# Substitutions in a minibinder against an Azospirillum anti-sigma factor family protein

Target sequence: GWWLRGWSGGVGGGGAAFVADAVAAHRVFAVEVHHPVEVGADQETHLVGWLSKRLGKPLRAPRLAGKGYDLVGGRLLSDAQGPAAQLMYQDAAGRRITLYIRPASGAPDTSFRFAQDGNVQAFYWRDNGLAWAVTGDLDRVTLSAIAEEVYGALNS

Starting binder sequence: DDDDEELIDFESDDEFFDYMESELSNARIILRAIRRARGNPRKRRIYIRFLRYQLRYMFKNFKHYLRQ

The predicted pose of the binder on its target:
């Protein structure tokens, strides 16, 4: 038979605390008008180098122009397990999505998982020693397509 | 697991000051979100935990800088 996992974040999936942190970070920072990021996209090489050093893993800011999103910039945050990075993207209408990234060394890769908290949705996964979450106030189909673009850009 | 943190080796005083100002700005933004979550105890609890983690990491880096 076919077995369905719950889509709301359970701790057993290795991601409930992680995606909750990603959603909290999105809700806090994606609405900022005056100071949306710490380091702007005009300093992208510096931003990704700096974040990569802090995470201990190579990080690239995926290009999402094919989905209509441009990098705004990023910031360094932290959670219970240490430093994490947030990358912020914005479309032409000013709608924002965020990528939340933290080290997951030694943890196995996963498929995409989905979480929803009110109007905010997130797709999250582990890949190549990093945990990723793509978060936004977008319908699930649109956000899923963006998450696939992120994954594809990182693996091309 | 709590030793997974990488503290920042600041290469100049200016880098340290920029980091601290950025992190204080983050903390201020989170504090405002806590205030706006009045009447939503679950959301406030989540944001307070989030603030605590940012302050903890910032303070560890502050102490690390002072030892250099």
């Amino acid at each position: 038979g076919w077995w369905l996992r719950g889509w709301s974040g359970g701790v057993g999936g290795g991601g409930a605390a992680f995606v909750a942190d990603a959603v909290a970070a999105h809700r806090v920072f994606a609405v900022e008008v005056h100071h949306p990021v710490e380091v702007g996209a005009d300093q992208e090489t510096h931003l990704v180098g700096w974040l990569s050093k802090r995470l201990g893993k190579p990080l690239r800011a995926p290009r999402l122009a094919g989905k209509g999103y441009d990098l705004v910039g990023g910031r360094l945050l932290s959670d219970a397990q240490g430093p994490a990075a947030q990358l912020m993207y914005q479309d032409a209408a000013g709608r924002r999505i965020t990528l939340y990234i933290r080290p997951a060394s030694g943890a196995p890769d996963t498929s995409f998982r989905f979480a929803q908290d009110g109007n905010v949705q997130a797709f999250y996964w582990r890949d190549n020693g990093l945990a990723w979450a793509v978060t936004g106030d977008l319908d699930r189909v649109t956000l899923s397509a963006i998450a696939e673009e992120v994954y594809g850009a990182l693996n091309s | 697991d709590d030793d997974d943190e990488e503290l920042i080796d600041f290469e100049s005083d200016d880098e340290f000051f920029d980091y601290m100002e950025s992190e204080l700005s983050n903390a201020r933004i989170i504090l405002r979100a806590i205030r706006r979550a009045r009447g939503n105890p679950r959301k406030r609890r989540i944001y307070i935990r989030f603030l605590r983690y940012q302050l903890r990491y910032m303070f560890k880096n502050f102490k690390h800088y002072l030892r250099q």

The site on the target, an anti-sigma factor family protein from Azospirillum, comprised a nonpolar helical patch (A24, A25, V28, F29) and a strand-and-loop stretch from R75 to P83, with charged residues including E38, K53 and R54. The 68-residue binder met it with two helices and an N-terminal loop. All structures and binding outcomes were computed from models, not measured.

## Candidate 1: E23Q

E23Q was a predicted gain for binding. In the binder's first helix, E23 had sat near the like charge of target E38. Neutral glutamine presumably relieved that repulsion, and it hydrogen-bonded to the backbone of target L76. Binder E15 also gained salt bridges to target K53 and R54. The substitution was kept.

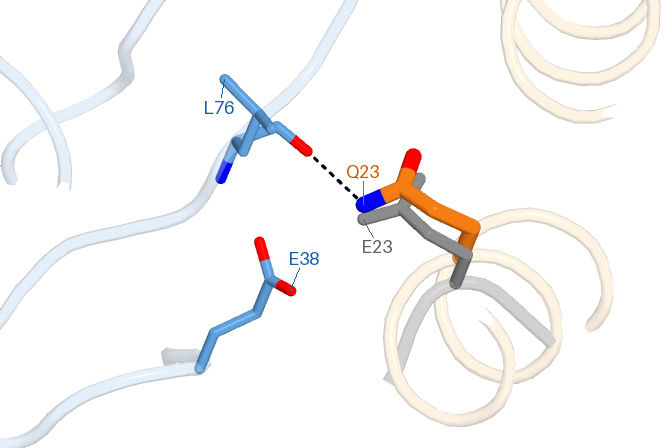
E23Q with target E38 and L76, showing the old side chain in gray, the new one in orange and target residues in blue. Each close-up shows one of several predicted models, with close polar atoms joined by dashes; a bond that most other predictions lack is treated as absent in the text.

## Candidate 2: I8F

Predicted affinity following I8F turned out higher. In the binder's loop, isoleucine had rested against target R54 alone, whereas phenylalanine also reached L76 and P83, probably burying more nonpolar surface. I8F was carried forward with E23Q.

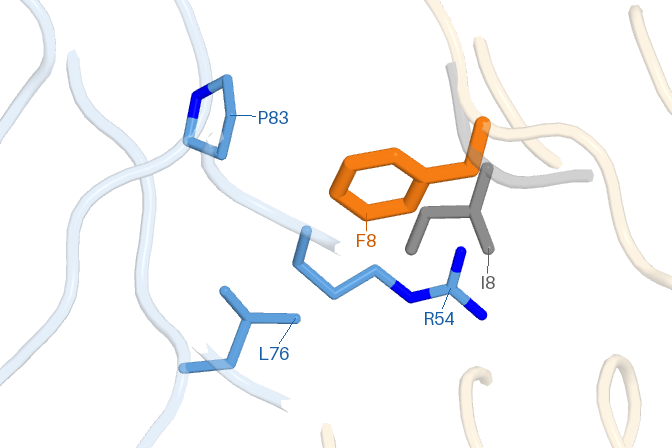
I8F with target R54, L76 and P83.

## Candidate 3: E21R/F50Q

E21R/F50Q left the binder's modelled hold looser than that of the best design so far, and was dropped. In the second helix, F50 had covered target A25, V28 and F29, while glutamine met only A24. Binder position 21 made no lasting contact with either side chain, so lost hydrophobic packing was the likelier cause, though neither substitution was tested alone.

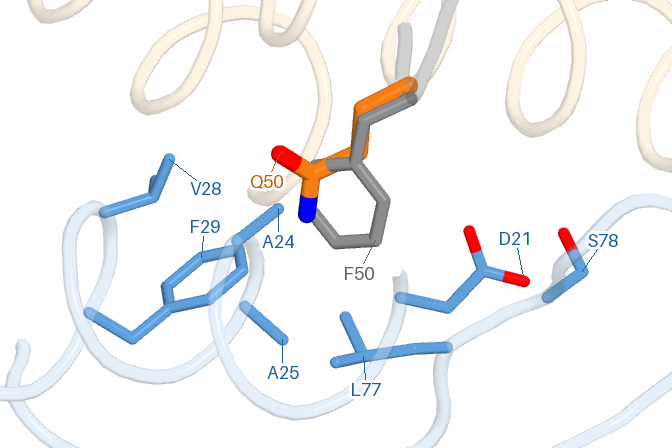
F50Q with target residues including A24, A25, V28 and F29.

## Candidate 4: Q23L

With Q23L in the binder, predicted binding worsened. Leucine could not make glutamine's hydrogen bond to the backbone of target L76 and only grazed that residue, apparently offering too little packing in exchange. Q23 stayed.

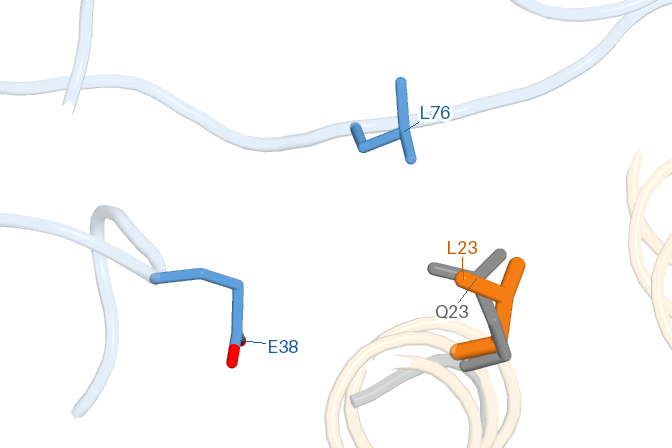
Q23L with target E38 and L76.

## Candidate 5: S22G/Y53N

The S22G/Y53N variant was expected to bind more strongly than the best design so far. Glycine in the first helix gave up serine's hydrogen bond to target E38. Asparagine in the second kept tyrosine's backbone hydrogen bond to target S78 and its contacts with D79 and A80. Binder N26 and Q54 gained packing against target L77, and binder R56 against target A80. The helices may have settled more favorably, but neither substitution could be credited alone. Both were kept.

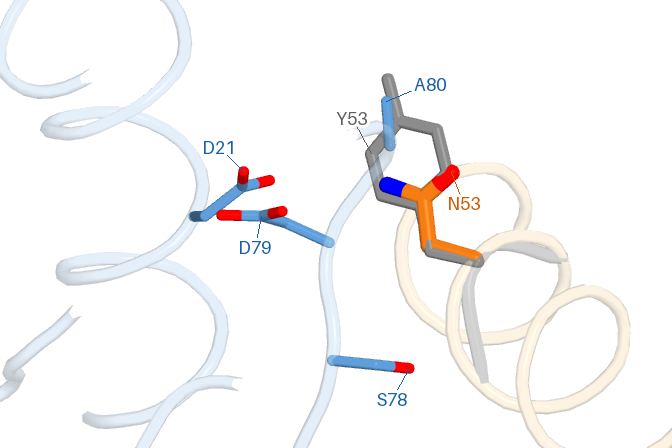
Y53N with target D21, S78, D79 and A80.

## Candidate 6: E11D

E11D was binding-neutral in the prediction. The shorter aspartate preserved this loop position's salt bridge to target K53, suggesting that either acid could serve. E11 was retained.

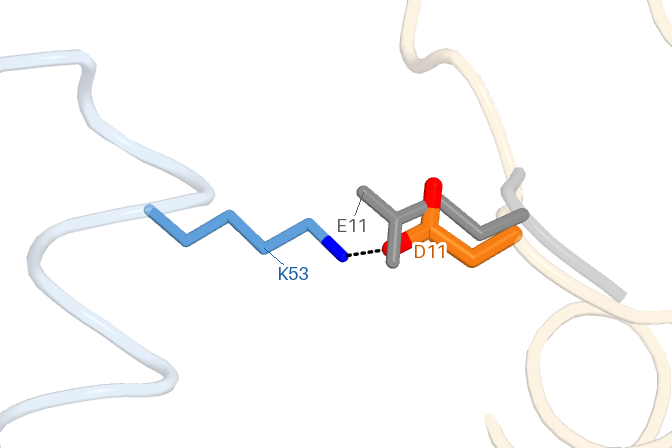
E11D with target K53.

## Candidate 7: R49Y/Y57V

Computed affinity following R49Y/Y57V came out lower. In the second helix, Y57 had lain against target S78, G82 and P83, but the smaller valine reached only S78. Y49 merely brushed target D21 and A80, where arginine had made no stable contact. Hydrogen bonds to target L76 and S78 also disappeared elsewhere. Losing the ring at position 57 was a plausible but unisolated cause, and the pair was discarded.

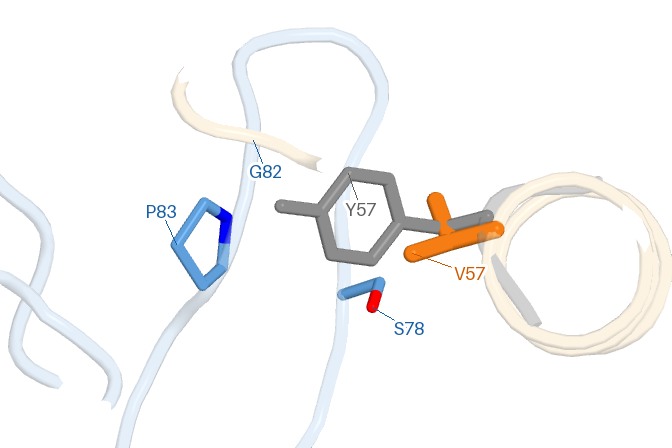
Y57V with target S78, G82 and P83.

## Candidate 8: N53D

N53D left the predicted hold on the target as it was. Aspartate kept the backbone hydrogen bond to target S78 and the packing against D79 and A80. Its charge lay near target D21 without evident net cost. N53 stayed.

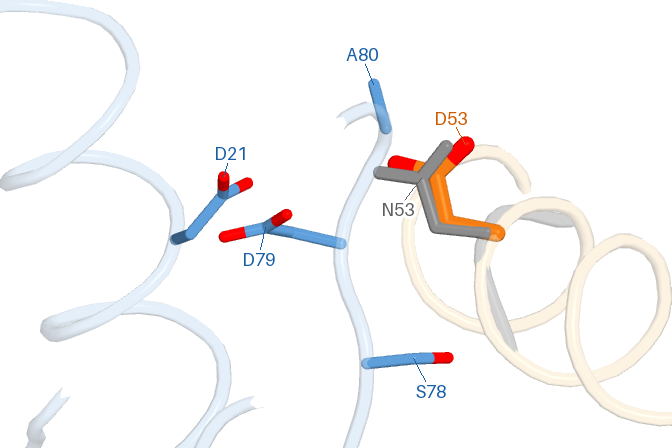
N53D with target D21, S78, D79 and A80.

## Candidate 9: F8M/G22F

With F8M/G22F, modelled binding worsened. Methionine retained the loop's contacts with target R54 and L76 but lost P83. F22 pressed against target E38 and W50, where glycine had scarcely met E38. Either the lost ring at position 8 or the new bulk at 22 could have been responsible, and neither substitution was kept.

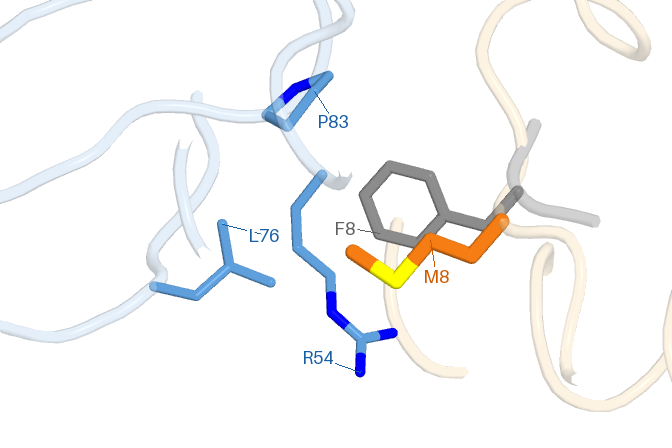
F8M with target R54, L76 and P83.

## Candidate 10: Q23M

For Q23M, binding was expected to be on par with the best design so far. Methionine exchanged the hydrogen bond to the target L76 backbone for packing against that residue. Its long, flexible side chain may have compensated where branched leucine had not, although leucine was tried in an earlier design. Q23 was retained.

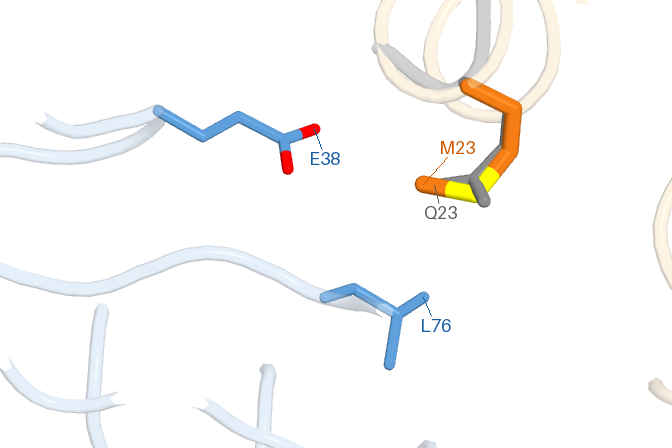
Q23M with target E38 and L76.

## Candidate 11: F8H/F10P

F8H/F10P was a predicted loss for binding. Histidine stayed against target R54 and added a hydrogen bond to it, but lost L76 and P83. Proline gave up the contact of binder F10 with target R54 and may have constrained the loop. Reduced nonpolar packing could explain the result, and the pair was dropped.

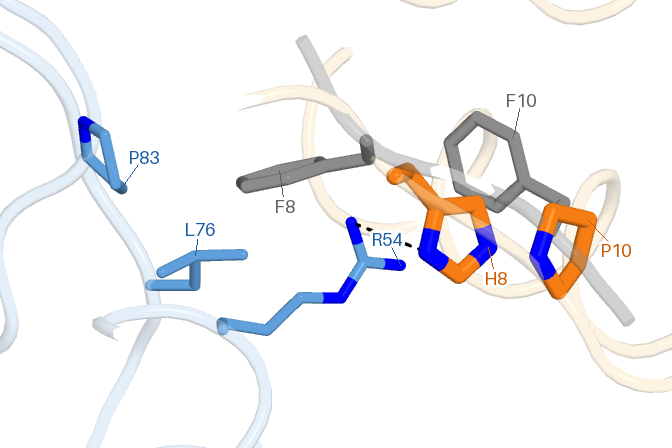
F8H/F10P with target R54, L76 and P83.

## Candidate 12: E11M

Predicted affinity after E11M turned out lower. Methionine leaned on target R54 but forfeited the salt bridge to K53, while binder F10 and E15 lost their interactions with target R54. Together with E11D, this suggested that negative charge mattered here. E11 stayed.

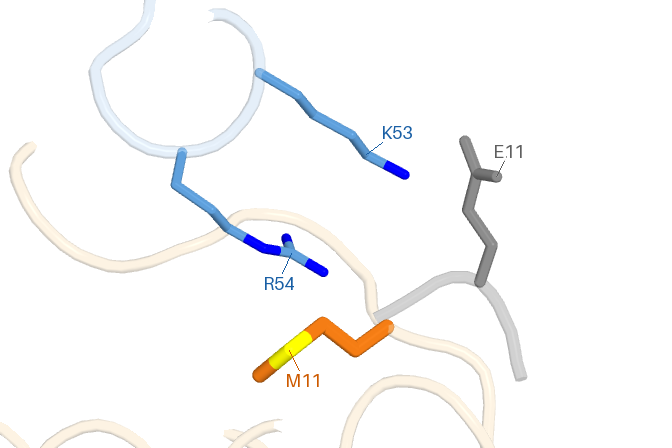
E11M with target K53 and R54.

## Candidate 13: R49E

R49E left the binder's computed hold unchanged. Neither side chain engaged the target consistently, which probably explained why a charge reversal was tolerated. It was not adopted.

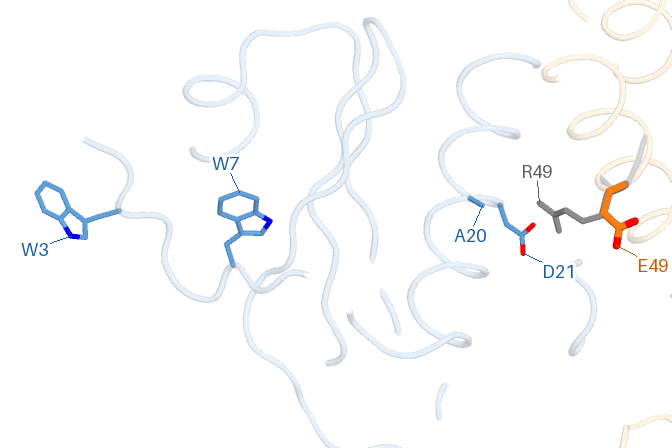
R49E with target W3, W7, A20 and D21.

## Candidate 14: Y47I/F50Q

With Y47I/F50Q in the second helix, predicted binding worsened. Isoleucine kept tyrosine's contact with target V28 but lost R27. Glutamine only skimmed target A24, A25, V28 and F29, which F50 had covered. Both candidates containing F50Q thus fared worse, consistent with a polar amide suiting this patch poorly, although it was never isolated. The pair was discarded.

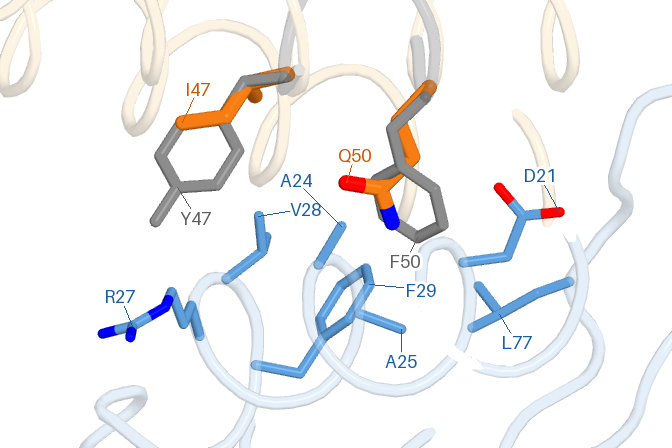
Y47I/F50Q with target residues including A24, A25, R27, V28 and F29.

## Candidate 15: A33V

The A33V variant was expected to bind about as well as the best design so far. Both small nonpolar residues sat against target V28 from the first helix, and the salt bridge between binder R42 and target D117 lapsed without apparent penalty. A33 was retained.

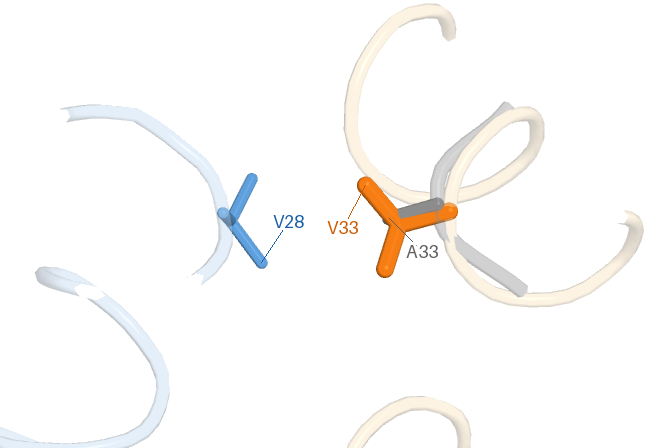
A33V with target V28.

## Candidate 16: R42S

R42S was predicted to be binding-neutral. Serine removed the second helix's salt bridge to target D117 and made no lasting contact of its own, again suggesting that this bridge contributed little. R42 stayed.

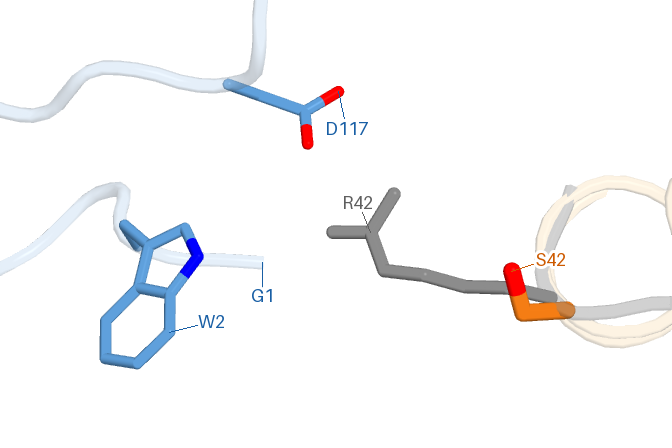
R42S with target G1, W2 and D117.

## Candidate 17: Q54L

Modelled affinity following Q54L was essentially unchanged. In the second helix, glutamine had packed against target L77 and S78 and hydrogen-bonded to the S78 backbone and side chain. Leucine made only glancing contact, so the contacts did not explain the tolerance. Q54 was retained.

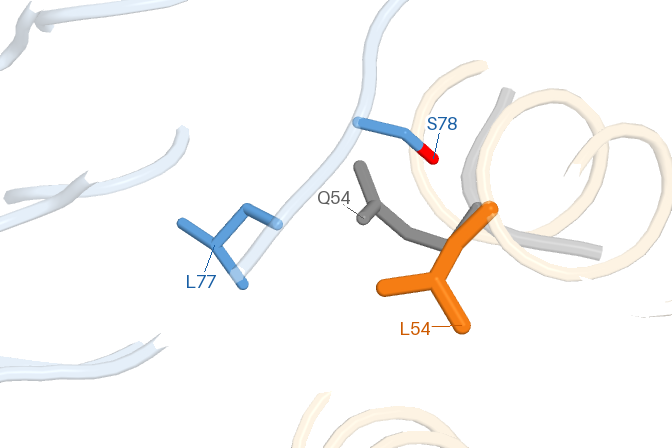
Q54L with target L77 and S78.

## Candidate 18: R36I

R36I left the predicted hold as it was. This first-helix arginine had only brushed target E32, and isoleucine made no persistent contact, so there was probably little to lose. It was not carried forward.

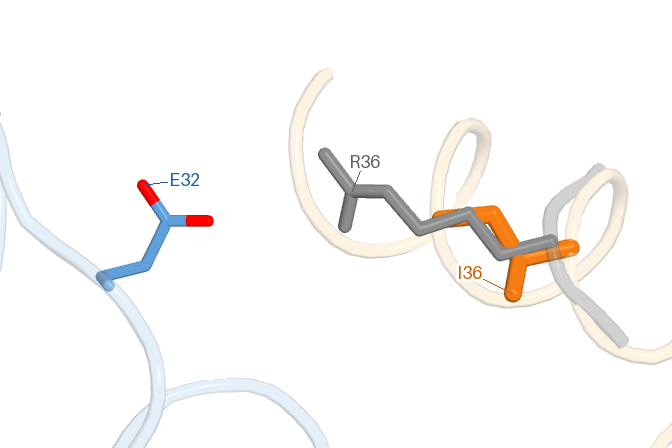
R36I with target E32.

## Final design: I8F/S22G/E23Q/Y53N

Candidate 5 was the best design overall. It was predicted to bind far better than the starting design, and its interface was modelled with confidence.

Final sequence: DDDDEELFDFESDDEFFDYMEGQLSNARIILRAIRRARGNPRKRRIYIRFLRNQLRYMFKNFKHYLRQ

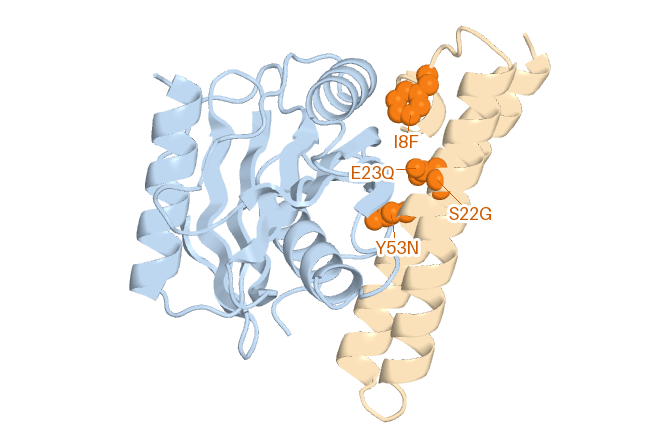
The final complex, with the target in pale blue, the binder in pale orange and side chains that differ from the start as orange spheres.

## What the target wants from a binder

In the binder's loop, the predictions favored phenylalanine at position 8, spanning target R54, L76 and P83, and an acid at 11 to pair with target K53. At binder position 23 they favored an uncharged side chain that engaged target L76, either glutamine or methionine. Binder G22 and N53 were favored as a pair.

Combined substitutions suggested keeping the binder's other aromatic contacts: F10 against target R54, Y47 and F50 on the target's nonpolar helical patch, and Y57 against target S78, G82 and P83. Binder positions 33, 36, 42, 49, 53 and 54 tolerated the single substitutions tried.

The predictions disfavored glutamate or leucine at binder position 23, loss of the negative charge at 11 and, less certainly, smaller or more polar replacements for the rings at 8, 10, 47, 50 and 57.